# Designing a minibinder against an archaeal helix-hairpin-helix protein

The target is a helix-hairpin-helix domain-containing protein from Candidatus Bathyarchaeota archaeon, possibly a single domain of it, and the binder has 93 residues.

Target sequence: MKKELLLLVKLEGIGRVRARILHNAGLKTVSDLKKASMEKLTGLPFIGLRLAKKIKDQVGGFIKAEEWERLRKGEESEQKAITEY

Starting binder: SEEELVDELLDRVNERVDRRFDENPDVVDPLDDDDWMLLVFRLFLRVADEFLDYYRRLGDRRHLRALRRLKREYERMYREFREQVRRRRRRRS

The two are predicted to dock like this:
Amino acid sequence: MKKELLLLVKLEGIGRVRARILHNAGLKTVSDLKKASMEKLTGLPFIGLRLAKKIKDQVGGFIKAEEWERLRKGEESEQKAITEY
Amino acid sequence: SEEELVDELLDRVNERVDRRFDENPDVVDPLDDDDWMLLVFRLFLRVADEFLDYYRRLGDRRHLRALRRLKREYERMYREFREQVRRRRRRRS
Repeated sequence: MKKELLLLVKLEGIGRVRARILHNAGLKTVSDLKKASMEKLTGLPFIGLRLAKKIKDQVGGFIKAEEWERLRKGEESEQKAITEY
Repeated sequence: SEEELVDELLDRVNERVDRRFDENPDVVDPLDDDDWMLLVFRLFLRVADEFLDYYRRLGDRRHLRALRRLKREYERMYREFREQVRRRRRRRS
């Protein structure tokens, strides 16, 4: 396992699969995750809204209330239409 | 919920990846990023089929409906990703 992946798997909810997915998307460090948007995170395969929030909480990132509400509304709509990803 | 199902299925995928790594530590990690993602999609869809078989035997219509929807979503994502990989490899050759 790459050294950078060993750091990512220490995050709660992140196993080997999700760590590699984050790394492949250019999110290799805690700083990368702190800066990453919720949309970037939830747009990745196998990473949903709840996990993305858990990641941001662990790395000290902030989520604006407007962004959170938009993502929650989009999640509900996503169950009805499968046209992306 | 759909996210909870993804977590359950992915836990099973992680177990299989962990087992392969323990048995062949030098093989699993050297896969390029595209081949690794293709493997993950294939394992996830296989695990989804196993869960479908399980809930079909139980007669659990709610889980069956949710899993069928989830499987269709991830099959579409897999096909799109596979096409992207194919295009990338054509440009290099």

The site joins a helical stretch of the target, carrying R16, V17, R18, R20, I21 and N24, to the loop at P45 to G48 and the helix that follows. The binder meets it mainly with helices 1 and 3, setting acidic side chains against the arginines and hydrophobic ones against target V17 and F46.

All structures here are computed, and every statement about binding rests on a prediction rather than a measurement. Each variant is built on the best design so far, called the template, and compared with it. Residues belong to the binder unless marked as the target's.

## Helix 2 and the rim of the interface

D29Q is expected to be a weaker binder, so the template stays. D29, in helix 2, only grazes target M1 and R20, and glutamine makes no stable contact. The replacement removes a negative charge and lengthens the side chain, and this variant alone cannot say which matters.

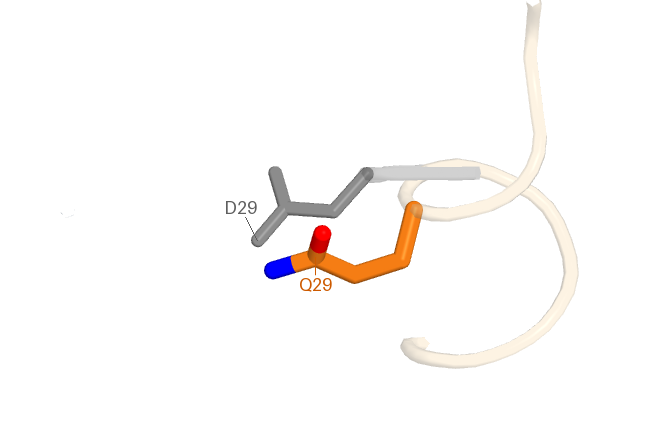
D29Q, with the old binder overlaid on the new pose, uses the close-up colours of gray for the old side chain, orange for the new and blue for the target, though no target residue is near enough to appear here. Only one of the repeated predictions is pictured each time, with dashes for its possible hydrogen bonds; only those that persist from model to model count as bonds in the text.

R76Y leaves predicted binding about the same and is not kept. Neither arginine nor tyrosine at this helix 4 position engages the target consistently, which probably explains why trading a charge for a ring matters so little.

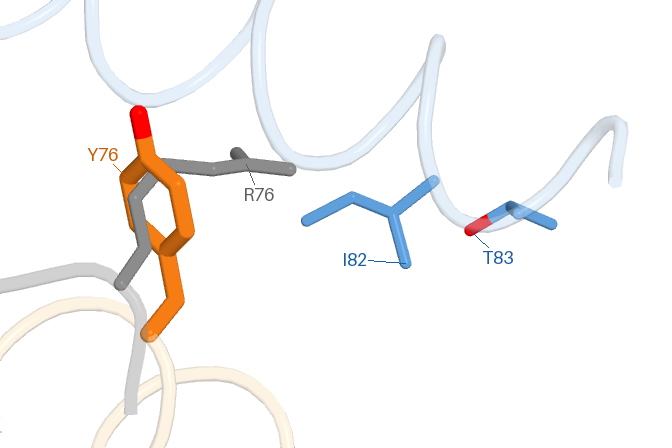
R76Y is shown with target I82 and T83.

With E2H, predicted affinity holds level. E2, at the start of helix 1, brushes target Q79, and histidine gives up that marginal contact. The template is unchanged.

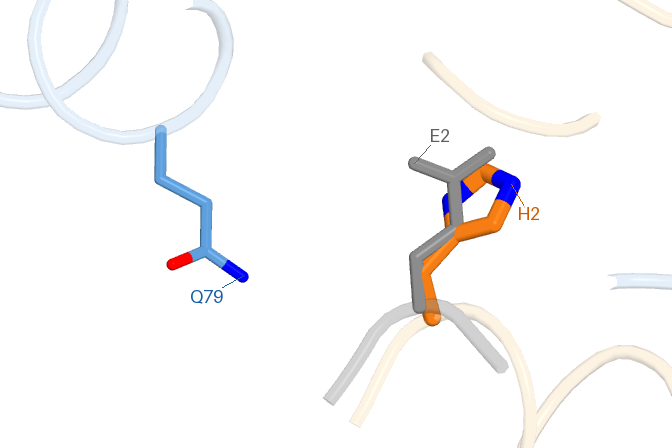
E2H is shown with target Q79.

D29N is neither favored nor disfavored by the calculation, and D29 stays. Asparagine is about the size of aspartate and still lightly touches target R20. It removes the charge just as glutamine does, so the extra length is the likelier problem in D29Q.

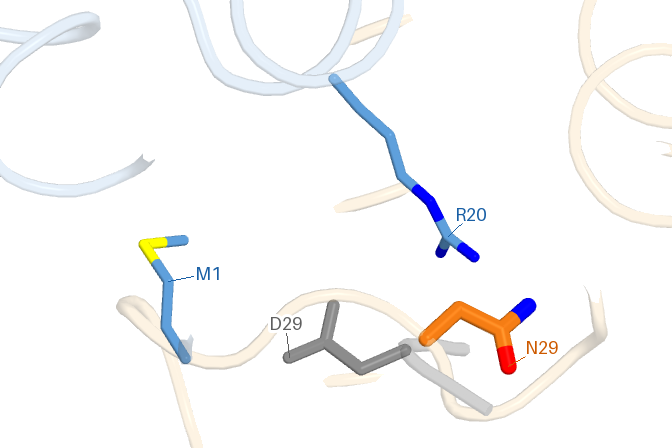
D29N is shown with target M1 and R20.

M77E brings no clear predicted change and is set aside. M77 in helix 4 rests against target P45, whereas glutamate finds no lasting partner. That hydrophobic contact appears dispensable in this template.

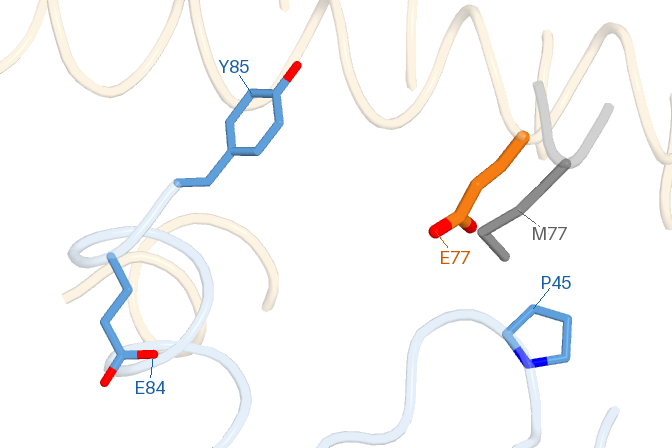
M77E is shown with target P45, E84 and Y85.

## The aromatic side chains beside target R16 and R20

For W36E, predicted binding is essentially unchanged, and W36 stays. The tryptophan in helix 3 lies against target V17 and R20, while glutamate forms a salt bridge with that arginine. D33 and M37 now also pack against target R20, but D33 comes near the like-charged target E4. N14 loses its hold on target V17, and the L31 backbone loses its hydrogen bond to target R20. These gains and losses may roughly cancel.

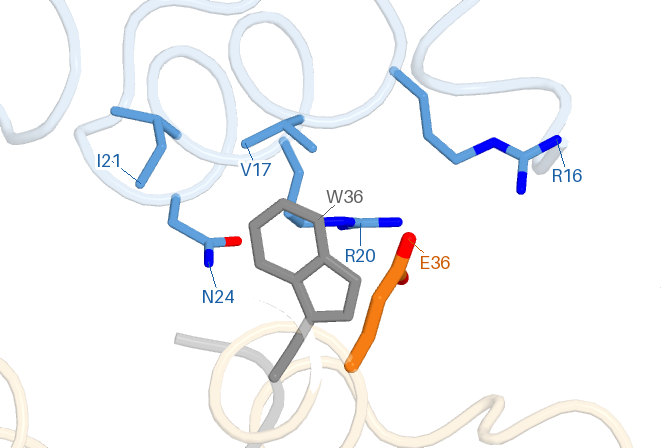
W36E is shown with target R16, V17, R20, I21 and N24.

F21M is expected to bind about as well as the template and is not adopted. The F21 ring in helix 1 leans on target R16, which methionine scarcely reaches. W36 picks up contact with that arginine, perhaps compensating.

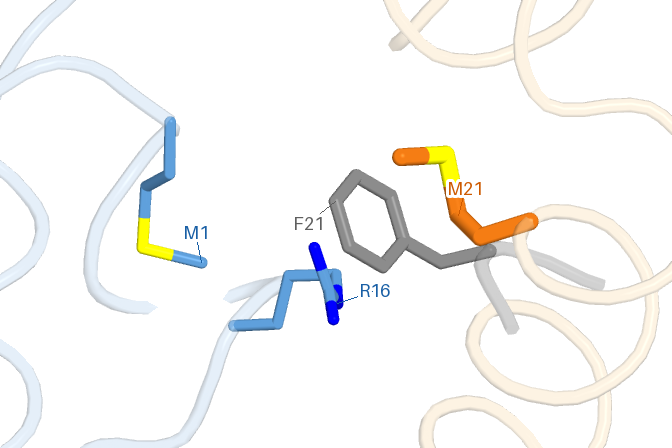
F21M is shown with target M1 and R16.

## Helix 4 and the target's tail

R69Y gives a predicted gain and becomes the template. R69 lies against I82 in the target's tail, while tyrosine has no persistent contact, so the new side chain's own interactions do not explain the result. The pose shifts, however. E3 lets go of target G48 and R50, and D7 now packs against target L49 and hydrogen-bonds to the backbone of target L49 and R50. The benefit may come from this reseating of helix 1.

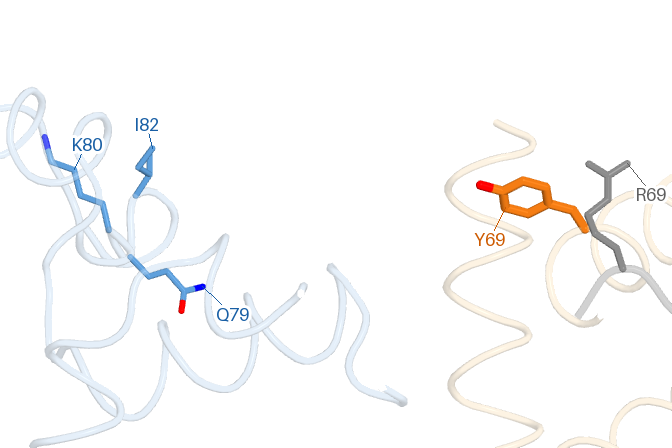
R69Y is shown with target Q79, K80 and I82.

## The middle of the site

Predicted affinity falls with D29E, and the template stays. In the shifted pose, D29 forms a salt bridge with target R16, a hydrogen bond to the backbone of target M1, and another from its own backbone to target R20. Glutamate retains none of these, and D33 loses its hydrogen bond to target N24. The charge is preserved, so, taken with D29Q and D29N, this suggests that position 29 needs a short side chain.

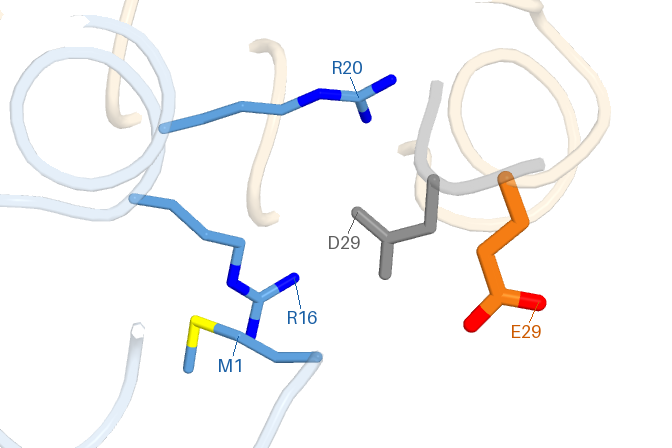
D29E is shown with target M1, R16 and R20.

N14W is strongly disfavored by the calculation and is dropped. N14 in helix 1 packs against and hydrogen-bonds to target R18, and also bonds to the backbone of target F46, linking the two halves of the site. With tryptophan, the complex cannot be modelled reliably. The large ring probably neither fits this space nor reproduces the amide's hydrogen bonds.

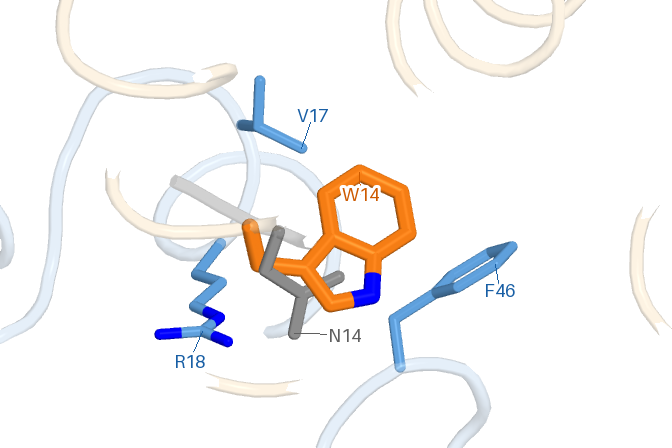
N14W is shown with target V17, R18 and F46.

D33G + F44R produces a large predicted loss and is not carried forward. In the template, D33 pairs with the charge of target R20 and hydrogen-bonds to target N24, while F44 sits against target F46. The variant has no dependable pose. Glycine removes a polar anchor and may loosen helix 3, and arginine puts a charge into a hydrophobic patch. Either or both could be responsible.

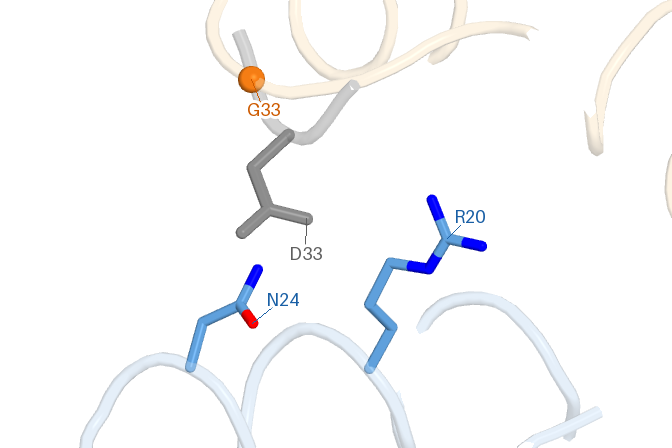
D33G, from D33G + F44R, is shown with target R20 and N24.

F21V + M77F is expected to be a much weaker binder, and the template stands. Valine maintains the contact F21 now makes with target V17, but phenylalanine at 77 loses the contact with target P45. The hydrogen bonds from D29 to target M1 and from D33 to target N24 also disappear. These changes hardly explain so large a drop. F21M and M77E were tolerated, but with different side chains and in the earlier pose, so they cannot single out a cause.

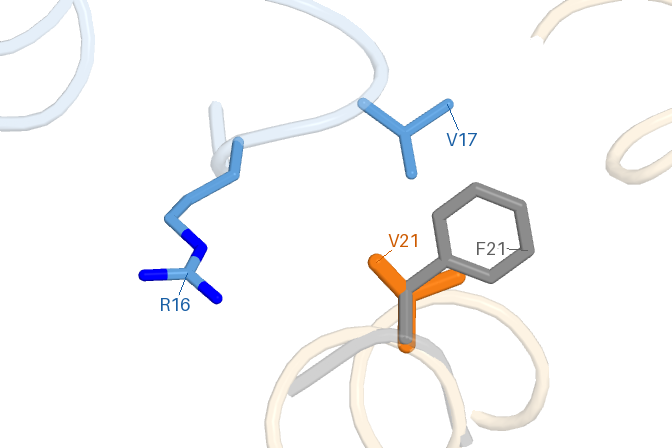
F21V, from F21V + M77F, is shown with target R16 and V17.

Predicted binding is stronger with D32N + D33N, which becomes the template. Position 32, in the loop before helix 3, only skims target R20 with either side chain. N33 replaces the salt bridge to target R20 with a hydrogen bond and keeps the bond to target N24. Elsewhere, L10 gains packing against target F46, and D29 loses its bond to target M1. Neutral amides may ease repulsion in this acidic stretch of the binder while still satisfying the target's polar groups, though neither replacement can be credited alone.

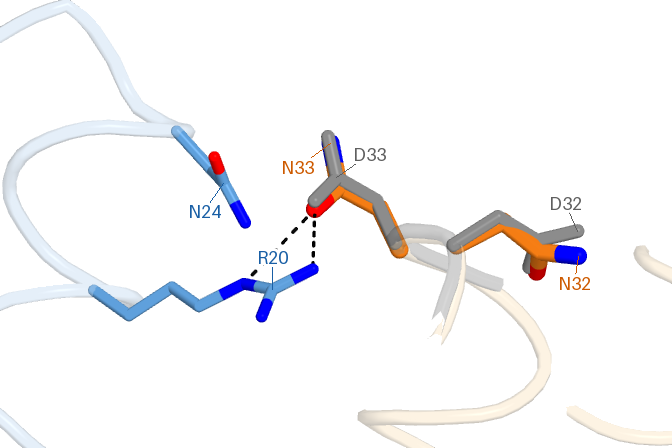
D32N + D33N is shown with target R20 and N24.

## Along helices 1 to 3

V6A + D7G is a predicted loss and is not kept. Position 6 has no regular contact before or after. D7 nestles against target G48, L49 and R50 and hydrogen-bonds to the backbone of the latter two, a typical role for aspartate at the start of a partner's helix. Glycine only grazes target R50, and L10 slips off target F46. The contacts point toward D7G, although the pair is not separated.

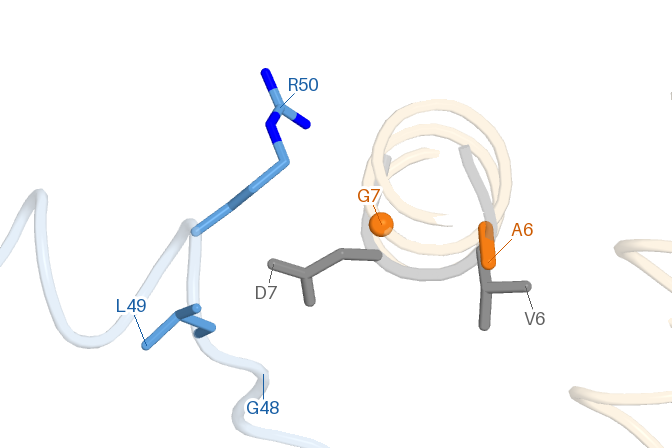
V6A + D7G is shown with target G48, L49 and R50.

P25A + V47A makes no appreciable difference to predicted affinity, so the template remains. Proline and alanine at 25, in helix 2, both just brush target R16, and position 47 in helix 3 has no sustained contact either way. There seems to be little at the interface to lose.

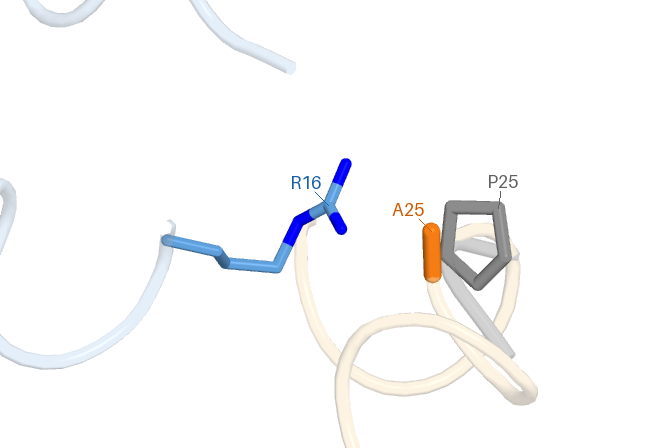
P25A, from P25A + V47A, is shown with target R16.

With D11Y + D18W, predicted affinity falls sharply, and the variant is discarded. D11 forms a salt bridge with target R50, while D18 forms one with target R18 and hydrogen-bonds to the backbone of target V17. The rings give these up. Y11 packs against target R50 and L51 and hydrogen-bonds to target K54, and W18 lies against target V17 and R18. N14 gains packing on target F46 but loses its hold on target R18, which now pairs with E15. The new contacts apparently cannot make up for the lost polar network, and the share of each replacement is unknown.

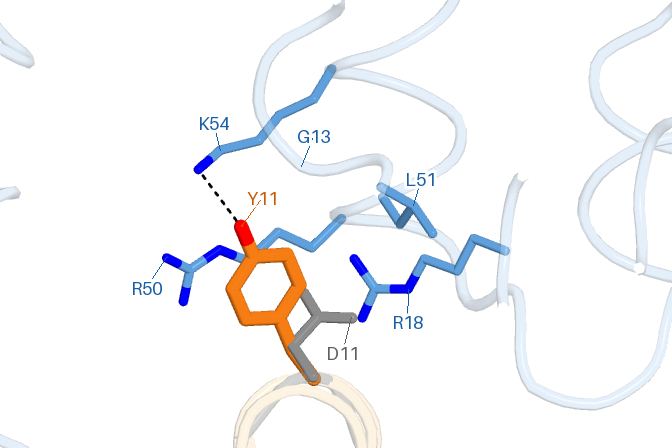
D11Y, from D11Y + D18W, is shown with target G13, R18, R50, L51 and K54, with the old binder overlaid on the new pose.

## What this target wants

The best design carries R69Y + D32N + D33N. It is expected to be a much stronger binder than the starting design, and its interface is modelled with confidence.

Final binder: SEEELVDELLDRVNERVDRRFDENPDVVDPLNNDDWMLLVFRLFLRVADEFLDYYRRLGDRRHLRALRYLKREYERMYREFREQVRRRRRRRS

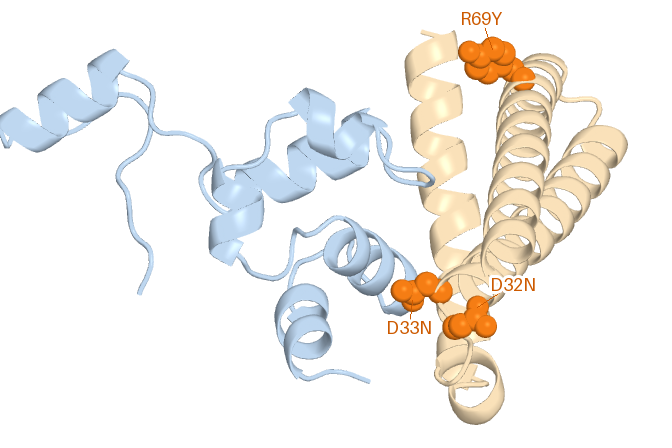
The final complex has the target in pale blue, the binder in pale orange and the side chains that differ from the start as orange spheres.

The predictions favor compact polar side chains along helix 1: D7 at the backbone of target L49 and R50, D11 by target R50, N14 between target R18 and F46, and D18 by target V17 and R18. Further along, D22 and D29 pair with target R16, and position 29 appears to need a short side chain. Asparagines at 32 and 33 are favored together, with N33 bonding to target R20 and N24, so not every target arginine needs a salt bridge.

The modelled hydrophobic core places L10, M37, V40, F41, F44 and Y74 around target F46, with F21, W36 and V40 against target V17. Most of these are never varied, so their importance is inferred from the structure. Y69 is favored, apparently through its effect on the pose.

The calculations argue against lengthening position 29 and against bulky aromatics at 14 or at 11 and 18 together. They also disfavor the pairs that put glycine at 7 or 33, the latter alongside a charge at 44, as well as F21V + M77F. The replacements tried at the peripheral positions 2, 25, 47 and 76 offer no predicted benefit.